# Fitting a helical minibinder to a sigma factor

The problem at this site, on an RNA polymerase sigma factor from Xanthomonadaceae, was one of mixed chemistry. Arginines and a lysine lay among asparagines, aliphatic side chains and a tryptophan, so a binder had to cover greasy surface without leaving nearby charges and hydrogen-bonding groups stranded.

Target sequence: MAIDQTDITECYRRIHRPLHNVLMRLLWDGPECQDIAHDAFVRVWNRAGTVDRAALDSLVYATALNLAKNRLRWLGLRRLVGMEHADAAQAEDASPGDSPALRQALSHLPQGQRIVLLLSDIAGFSTAEIAGMLAIPAGTVSSRRHTALRRLRIFLDDSDG

Starting minibinder, 68 residues: MKKFIKKLEKKMEKAIKKAKTAEEFFEAMEKIFNEFVDELEENGFSIEEVDRVQRREQKKAFRKFKKR

Predicted complex (target, then binder):
């Protein structure tokens, strides 16, 4: 059950691109996403003696999401006291492959709904896997995904109209 | 959960007293809260519990920092 360096390297190859895409749609800042992804791998490696190999990918994702959420929360407070520029989230290269309308629609989703959608539709995790990752009931995962998709459809239809 | 919150509060109070600038405060808080989340995850708390407690404790830390 112990994880070695080969396991971490193969995990990185498997997930680094979709992980970056998930983080980009939370942070919209490429360098920040790279830093968070690397920190997540380091933290998981430091716990490798207690990690089940089958859960490695989901643990890296969960760790990265918690780092991103904490970063976003403290960035919000920095802005309240005037320490961070409001347009810091406007990265030099916006979301790769996303239309401006899709970026705006995703930004309007509540974070919990956005995370479930990203884990299911970009990272490819099942409802059961997401429920385990986030420590929430599977029914909550399903309802958050359903609501997120409905809200995106409404927003994108309004944007076209 | 109470013992983790007490540990967090001790770390926050020390950092608030030590921080001379807002930047020092925010840097310290981000590190402290990342450690807190790690501990809660290792002990099986749900993400909803962690988010609720984190939001509450973050607001308390910010209010104390603004008042000094």
């Amino acid at each position: 059950m112990a994880i070695d360096q080969t396991d971490i390297t193969e995990c990185y190859r498997r997930i680094h691109r979709p992980l970056h895409n998930v983080l980009m749609r939370l942070l919209w800042d490429g360098p920040e996403c790279q830093d968070i992804a690397h920190d997540a791998f380091v933290r998981v490696w430091n716990r490798a003696g207690t990690v089940d190999r089958a859960a490695l990918d989901s643990l890296v994702y969960a760790t990265a999401l918690n780092l991103a959420k904490n970063r976003l929360r403290w960035l919000g407070l920095r802005r309240l006291v005037g320490m961070e520029h409001a347009d810091a989230a406007q990265a030099e290269d916006a979301s790769p492959g996303d239309s401006p309308a899709l970026r705006q629609a995703l930004s309007h989703l509540p974070q919990g709904q956005r995370i479930v959608l990203l884990l299911s539709d970009i990272a490819g995790f099942s409802t059961a896997e997401i429920a385990g990752m986030l420590a929430i009931p599977a029914g909550t995962v399903s309802s958050r995904r359903h609501t997120a998709l409905r809200r995106l459809r409404i927003f994108l239809d309004d944007s076209d109209g | 959960m109470k013992k983790f919150i007490k540990k967090l509060e001790k770390k926050m109070e020390k950092a608030i007293k030590k921080a001379k600038t807002a930047e020092e405060f925010f840097e310290a808080m981000e590190k402290i809260f990342n450690e807190f989340v790690d501990e809660l995850e290792e002990n099986g708390f749900s993400i909803e519990e962690v988010d609720r407690v984190q939001r509450r404790e973050q607001k308390k830390a910010f209010r104390k920092f603004k008042k000094r």

All structures and binding outcomes here were computational estimates, and none was measured. Each mutant was made from, and compared with, the best design up to that point, called the template.

## 1. A22E

The binder's Ala22, in helix 2, only grazed the target's Met83. Glutamate there was predicted to be harmful, and the starting design remained the template. The mutant could not be placed reliably on the target, and the faint original contact did little to explain why.

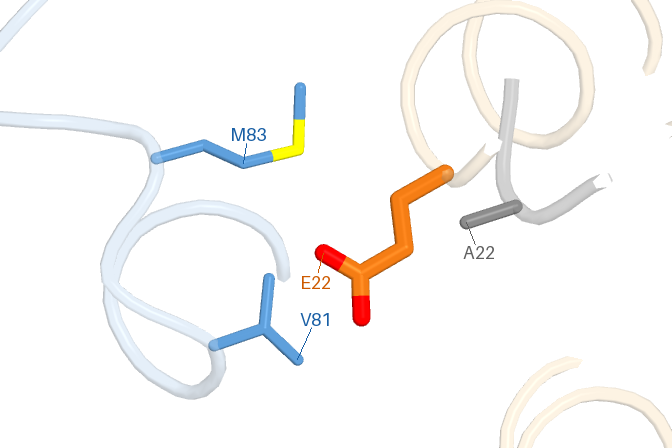
A22E near target Val81 and Met83, with the old side chain in gray, the new one in orange and target residues in blue. The close-ups each come from a single predicted structure, whose polar contacts are dashed; the discussion ignores those that don't recur across predictions.

## 2. Q58L

Gln58, in binder helix 3, hydrogen-bonded to the backbone of target Arg73 and packed against Arg73, Trp74 and Leu77. The leucine mutant was predicted to bind far worse and was dropped. No dependable pose emerged. Leucine can pack but has no side-chain hydrogen-bond donor, so the glutamine's amide probably mattered.

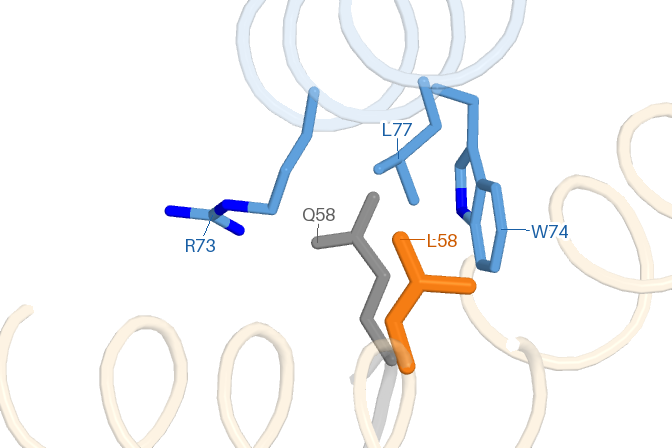
Q58L laid onto the template's pose, with target Arg73, Trp74 and Leu77.

## 3. V37G and E42I

In binder helix 2, Val37 rested on the target's Asn66, while Glu42 just brushed its Arg47. Together these changes were expected to help a great deal, and the mutant became the template.

Gly37 had no steady contact, but Ile42 packed on Arg47, whose aliphatic stem can suit a nonpolar neighbor. In binder helix 3, Ile47 gained packing on target Leu65 and Lys69, and Asp51 on Lys69. Binder Gln54 lost its hydrogen bond to Asn70, while Arg55 no longer held its charge close to target Arg73. The helices may have seated better, though neither change could be credited alone.

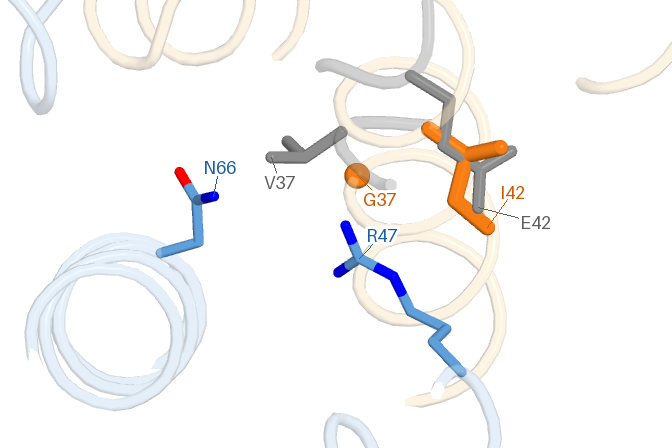
V37G and E42I with target Arg47 and Asn66.

## 4. D51E and R55M

The binder's Asp51 formed salt bridges with target Lys69 and Arg73 and packed on the lysine, while its Arg55 lay against Arg73. This pair of changes was predicted to be very harmful and was discarded. The model found no convincing pose. Glutamate keeps the charge but carries it farther out, which may have spoiled the bridges, although the methionine could also have been responsible.

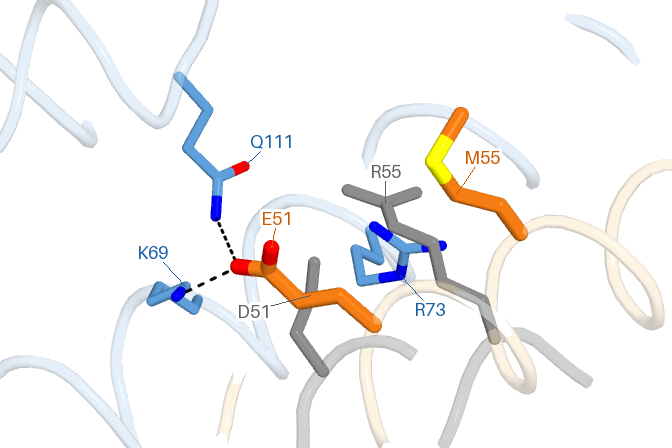
D51E and R55M with target Lys69, Arg73 and Gln111.

## 5. I47L and E48W

At the start of binder helix 3, Ile47 packed on target Leu65, Lys69 and Leu134, and Glu48 packed on Ile136 and paired with Arg144. The mutant was predicted to bind much worse, so the template stood. Its placement was uncertain. Tryptophan removed a charge partner for Arg144 and added bulk, while leucine moved a branch point, and either could have upset the fit.

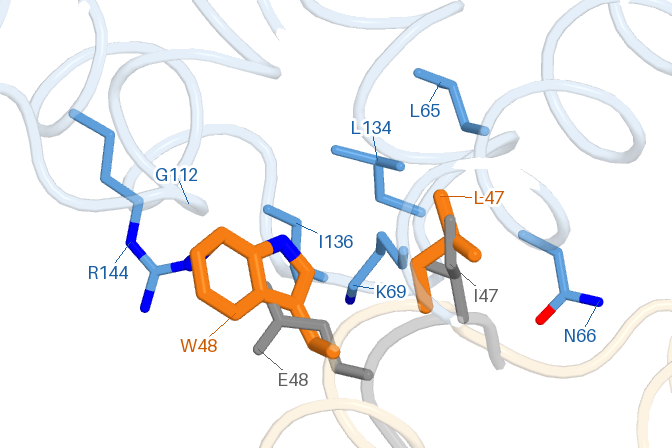
I47L and E48W amid target residues including Leu65, Lys69, Leu134, Ile136 and Arg144.

## 6. E35D

Glu35, in binder helix 2, had no consistent partner on the target. Shortening it to aspartate was predicted to be helpful, and this mutant became the template.

Asp35 formed a salt bridge with target Arg43, perhaps because the shorter, less flexible side chain held its carboxylate in a better spot. Binder Ile47 also gained a backbone-to-backbone hydrogen bond with target Leu134, though it lost its packing on Leu65, as did binder Gln58 on Arg73.

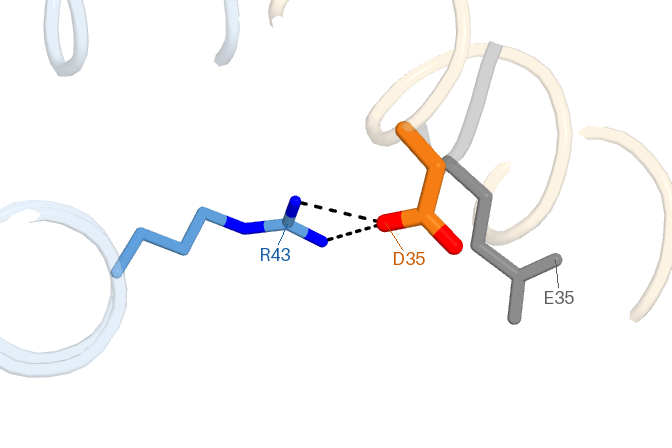
E35D with target Arg43.

## 7. Q54F and F62V

Along binder helix 3, Gln54 leaned on target Arg73, and Phe62 covered Leu77 and Val81. Changing both was expected to hurt badly, and the mutant was set aside. It gave no trustworthy pose. Valine may have been too small for the hydrophobic patch, or phenylalanine too bulky beside Arg73.

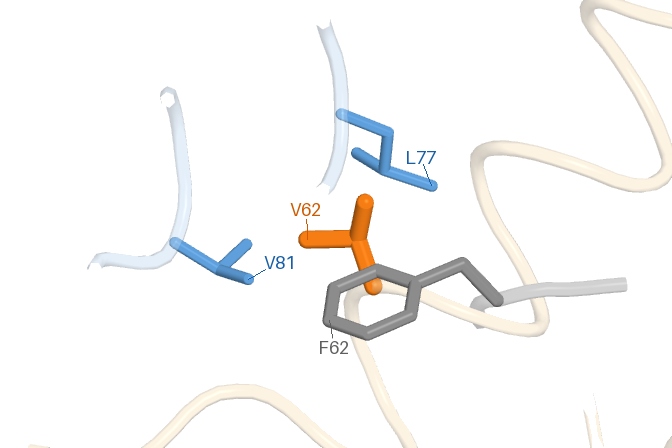
F62V laid onto the template's pose, with target Leu77 and Val81.

## 8. E39D

The binder's Glu39, in helix 2, made no lasting contact with the target. Aspartate was predicted to be harmless but brought no gain, so it was not kept. Asp39 found no partner either, suggesting that shortening an acid did little when no target cation was suitably placed.

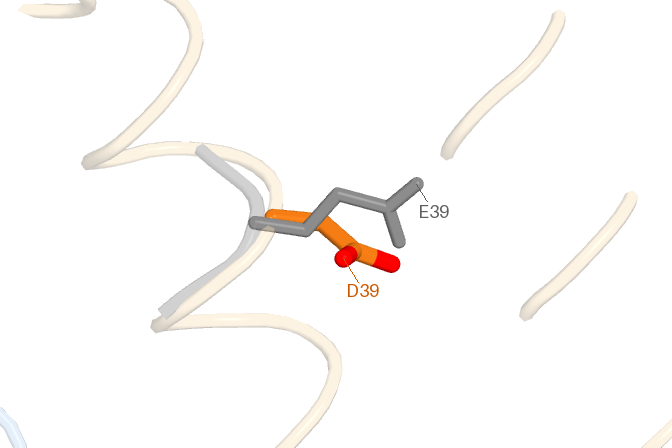
E39D, with no target residue close enough to draw.

## 9. Q58E

In this template, binder Gln58 hydrogen-bonded to the backbone of target Arg73 and packed on Trp74 and Leu77. Glutamate was predicted to be severely harmful and was rejected.

Glu58 packed on Arg73 and Trp74, made a salt bridge with the first and hydrogen-bonded to the second, but lost the backbone bond and Leu77. Binder Phe62 picked up target Leu80, while Asp51 stopped packing on Lys69. Like leucine, a carboxylate cannot donate to a backbone carbonyl, and the new salt bridge apparently did not make up for that.

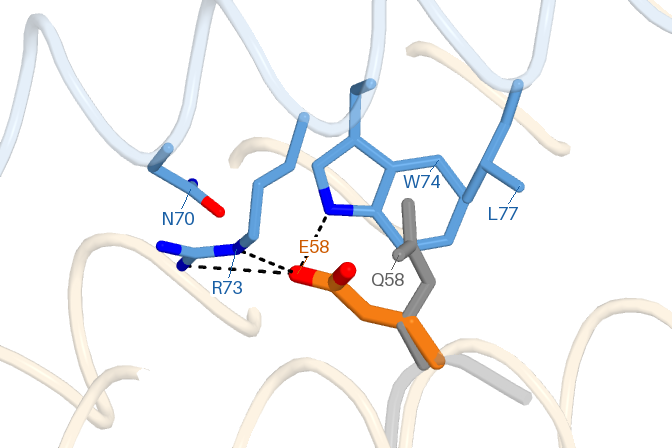
Q58E with target Asn70, Arg73, Trp74 and Leu77.

## 10. E27K and F62V

Binder Glu27 lightly touched target Arg78, and Phe62 packed on Leu77 and Val81. This mutant was predicted to bind worse and went no further.

Lys27 still only skimmed Arg78, while Val62 kept Leu77 but lost Val81. Binder Phe25 left target Trp74, and Asp51 and Arg55 lost packing, although Gln58 gained contacts with Asn70 and Arg73. Reduced hydrophobic cover was a plausible cause, but so was the charge reversal near an arginine, since F62V was never tried alone.

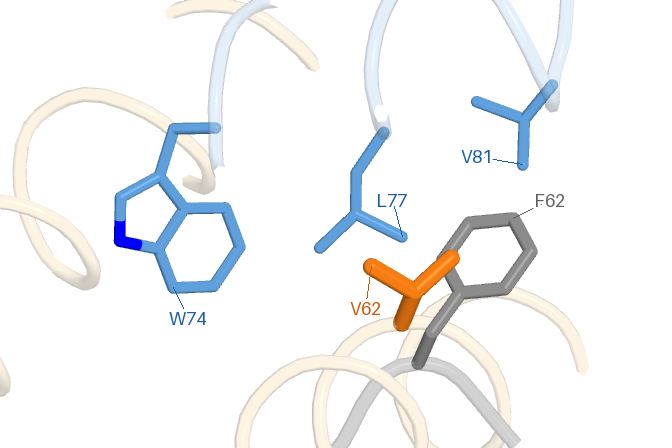
F62V with target Trp74, Leu77 and Val81.

## 11. A22E and E23D

Binder Ala22 now packed on target Met83, and Glu23 formed a salt bridge with Arg78. The double change was expected neither to help nor to hurt, and the template was retained.

Asp23 preserved the bridge, Glu22 barely reached Val81, and binder Phe26 lost Met83, suggesting some slack at this edge. A22E had been predicted to hurt in the starting design, so its effect seemed to depend on the surrounding sequence.

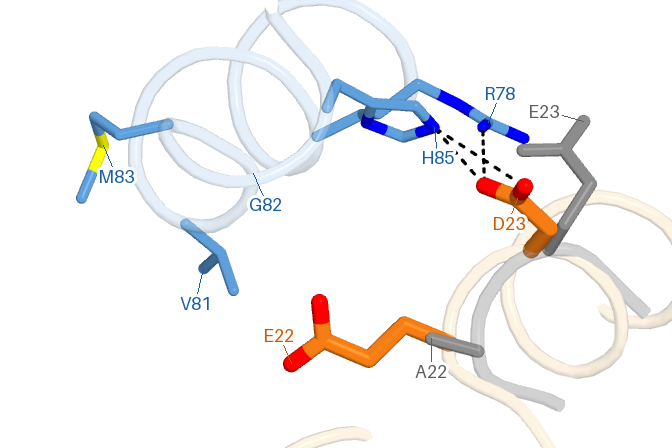
A22E and E23D with target Arg78, Val81, Gly82, Met83 and His85.

## 12. I5V

Ile5 sat in binder helix 1, without steady target contact. The valine mutant was predicted to bind about as well and was not adopted. Val5 also stayed clear of the target, so the missing carbon presumably mattered little to the interface.

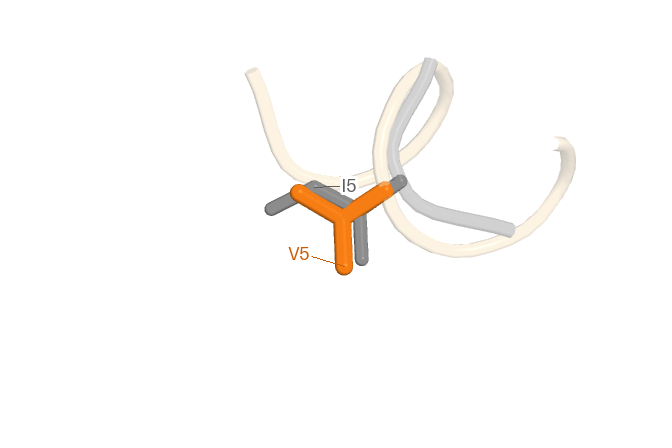
I5V, with no target residue near enough to show.

## 13. E23D and F26Y

Binder Glu23 paired with target Arg78, while Phe26 nestled among Trp74, Leu77, Arg78, Val81 and Met83. These changes were expected to hurt and were not carried forward.

Asp23 again held the bridge, but Tyr26 lost Val81 and Met83. Binder Ala22, Asp51 and Arg55 also lost packing, while Gln58 gained some on target Arg73. Because E23D had been tolerated in mutant 11, the likelier culprit was the tyrosine hydroxyl, a polar group in largely greasy surroundings.

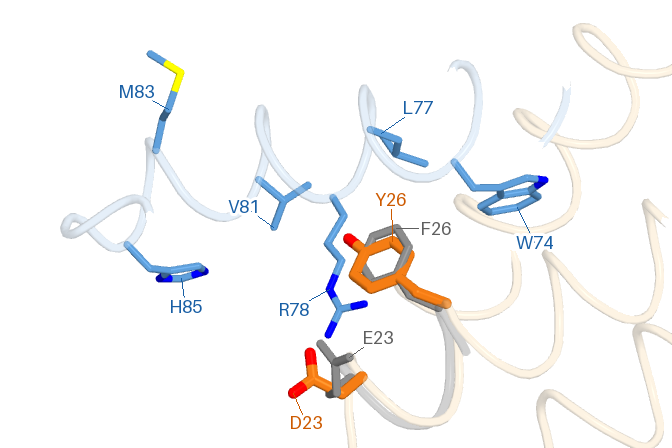
E23D and F26Y with target residues including Trp74, Leu77, Arg78, Val81 and Met83.

## 14. D51L

Binder Asp51 bridged to target Lys69 and Arg73 and packed on Lys69. With leucine in its place, the design was predicted to bind far worse and was discarded. No reliable pose was found. Leucine probably left both cations without their partner, and together with mutant 4 this suggested a need for negative charge, possibly at a specific reach.

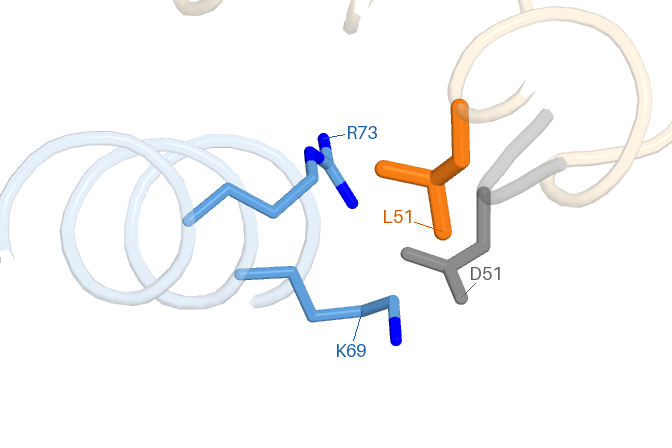
D51L laid onto the template's pose, with target Lys69 and Arg73.

## 15. S46G

Ser46, in the binder loop before helix 3, packed on target Ala135. Glycine was predicted to be harmless, without improving on the template, which stayed.

Gly46 only brushed target Met133, Leu134 and Ala135. Binder Ile47 gave up its backbone hydrogen bond to Leu134 but gained packing on Ala62 and Leu65, and Gln58 gained packing on Arg73. These gains and losses may have roughly canceled.

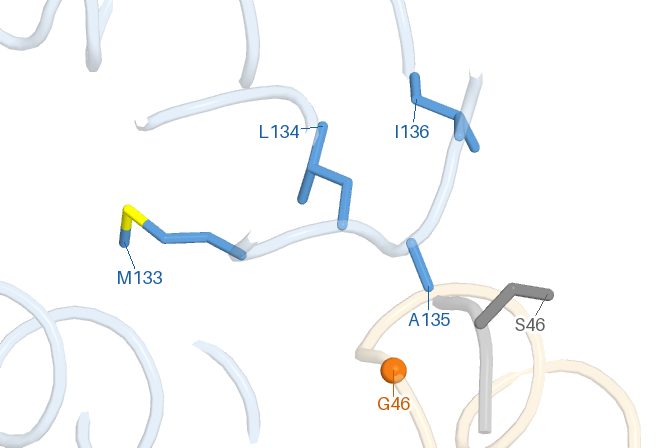
S46G with target Met133, Leu134, Ala135 and Ile136.

## 16. E41Y and E48Q

The binder's Glu41 packed on target Ala62, and its Glu48 formed a salt bridge with Arg144. The combination was predicted to be harmful and was left behind.

Tyr41 packed on Ala62 and Asn66, but Gln48 only grazed Leu134, Ile136 and Arg144. Among other shifts, binder Ile47 lost its Lys69 packing and its backbone bond to Leu134. Losing the salt bridge may have outweighed the added packing, though the tyrosine could not be ruled out as a cause.

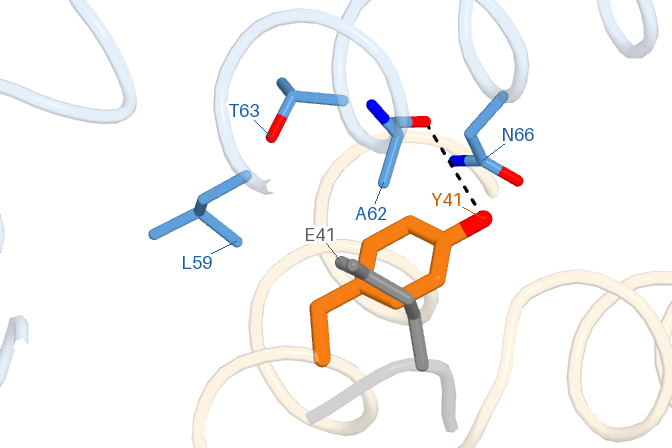
E41Y with target Leu59, Ala62, Thr63 and Asn66.

## 17. E39D and K66L

Neither Glu39 nor Lys66, near the end of binder helix 3, steadily touched the target. The mutant was predicted to bind worse, leaving the template in place.

The new residues made no steady contacts either, but binder Asp51 and Arg55 lost their packing on target Lys69 and Arg73, respectively. E39D alone had been harmless in the predictions, which pointed to K66L or the combination. The contacts did not reveal how the effect arose.

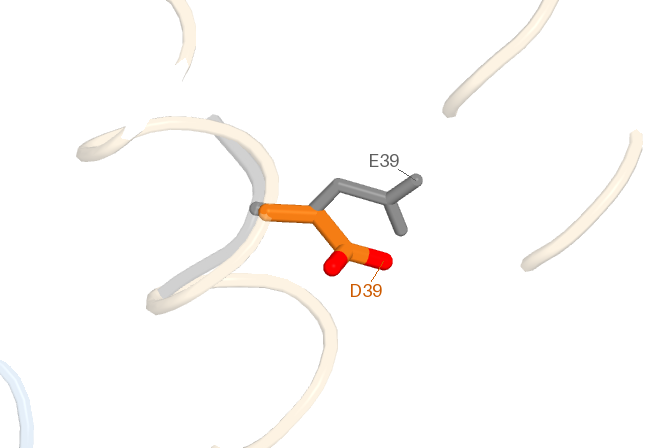
E39D, with no target residue within drawing distance.

## 18. E48R

Binder Glu48 was paired with target Arg144. Reversing its charge was expected to hurt greatly, and the change was not kept.

Arg48 packed on target Ala135 and Ile136, with no salt bridge, and binder Ser46 and Ile47 lost their packing on Ala135 and Lys69, respectively. Repulsion from Arg144 may have contributed. All the mutants lacking an acid here fared worse in the predictions, consistent with that charge pair being important.

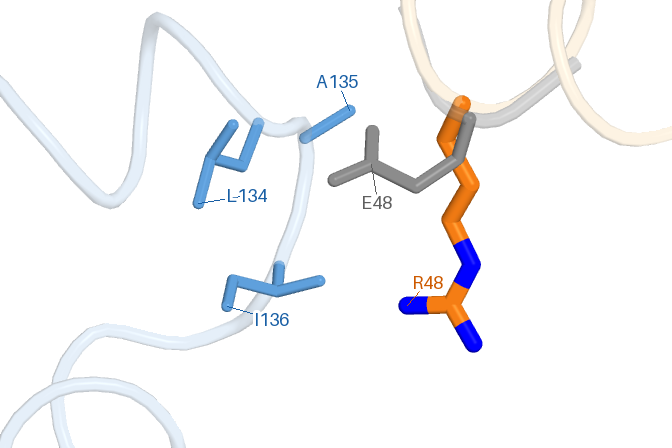
E48R with target Leu134, Ala135 and Ile136, the template laid onto the mutant's pose.

## The resulting design and the target's preferences

The best design was mutant 6, carrying E35D, V37G and E42I. It had a confidently modelled interface and was predicted to bind far better than the start.

Final sequence: MKKFIKKLEKKMEKAIKKAKTAEEFFEAMEKIFNDFGDELEINGFSIEEVDRVQRREQKKAFRKFKKR

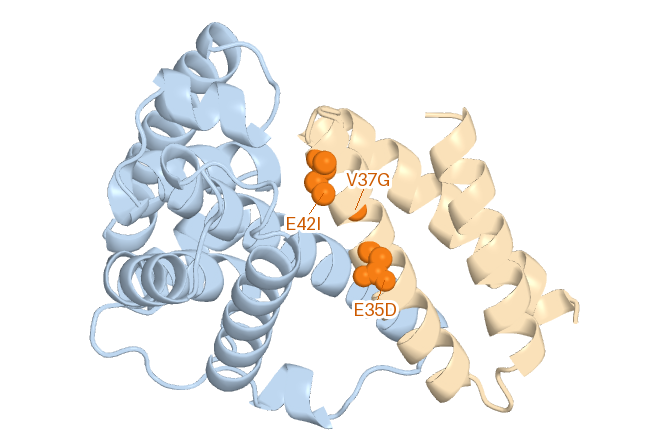
The whole final complex, with the target in pale blue, the binder in pale orange and side chains that differ from the start as orange spheres.

The predictions favored a nonpolar patch over the target's Trp74, Leu77 and Val81, supplied by binder Phe25, Phe26, Met29, Phe33 and Phe62. Of these, only Phe26 and Phe62 were varied, always alongside other changes. Beside the patch, binder position 58 favored glutamine, most likely as a donor to the Arg73 backbone.

The target's cations were best met by well-placed binder acids: Asp51 for Lys69 and Arg73, Glu48 for Arg144, Asp35 for Arg43, and either acid at 23 for Arg78. Binder Glu30 and Asp38 made further salt bridges, and Asn34 hydrogen-bonded to target Asn70, though none was varied. Gly37 and Ile42 were favored as a pair, and Ile47 packed between target Lys69 and Leu134.

The predictions argued most clearly against leucine or glutamate at binder position 58, leucine at 51 and arginine at 48. With less certainty, they also disfavored lengthening Asp51, shrinking Phe62 or adding a hydroxyl to Phe26.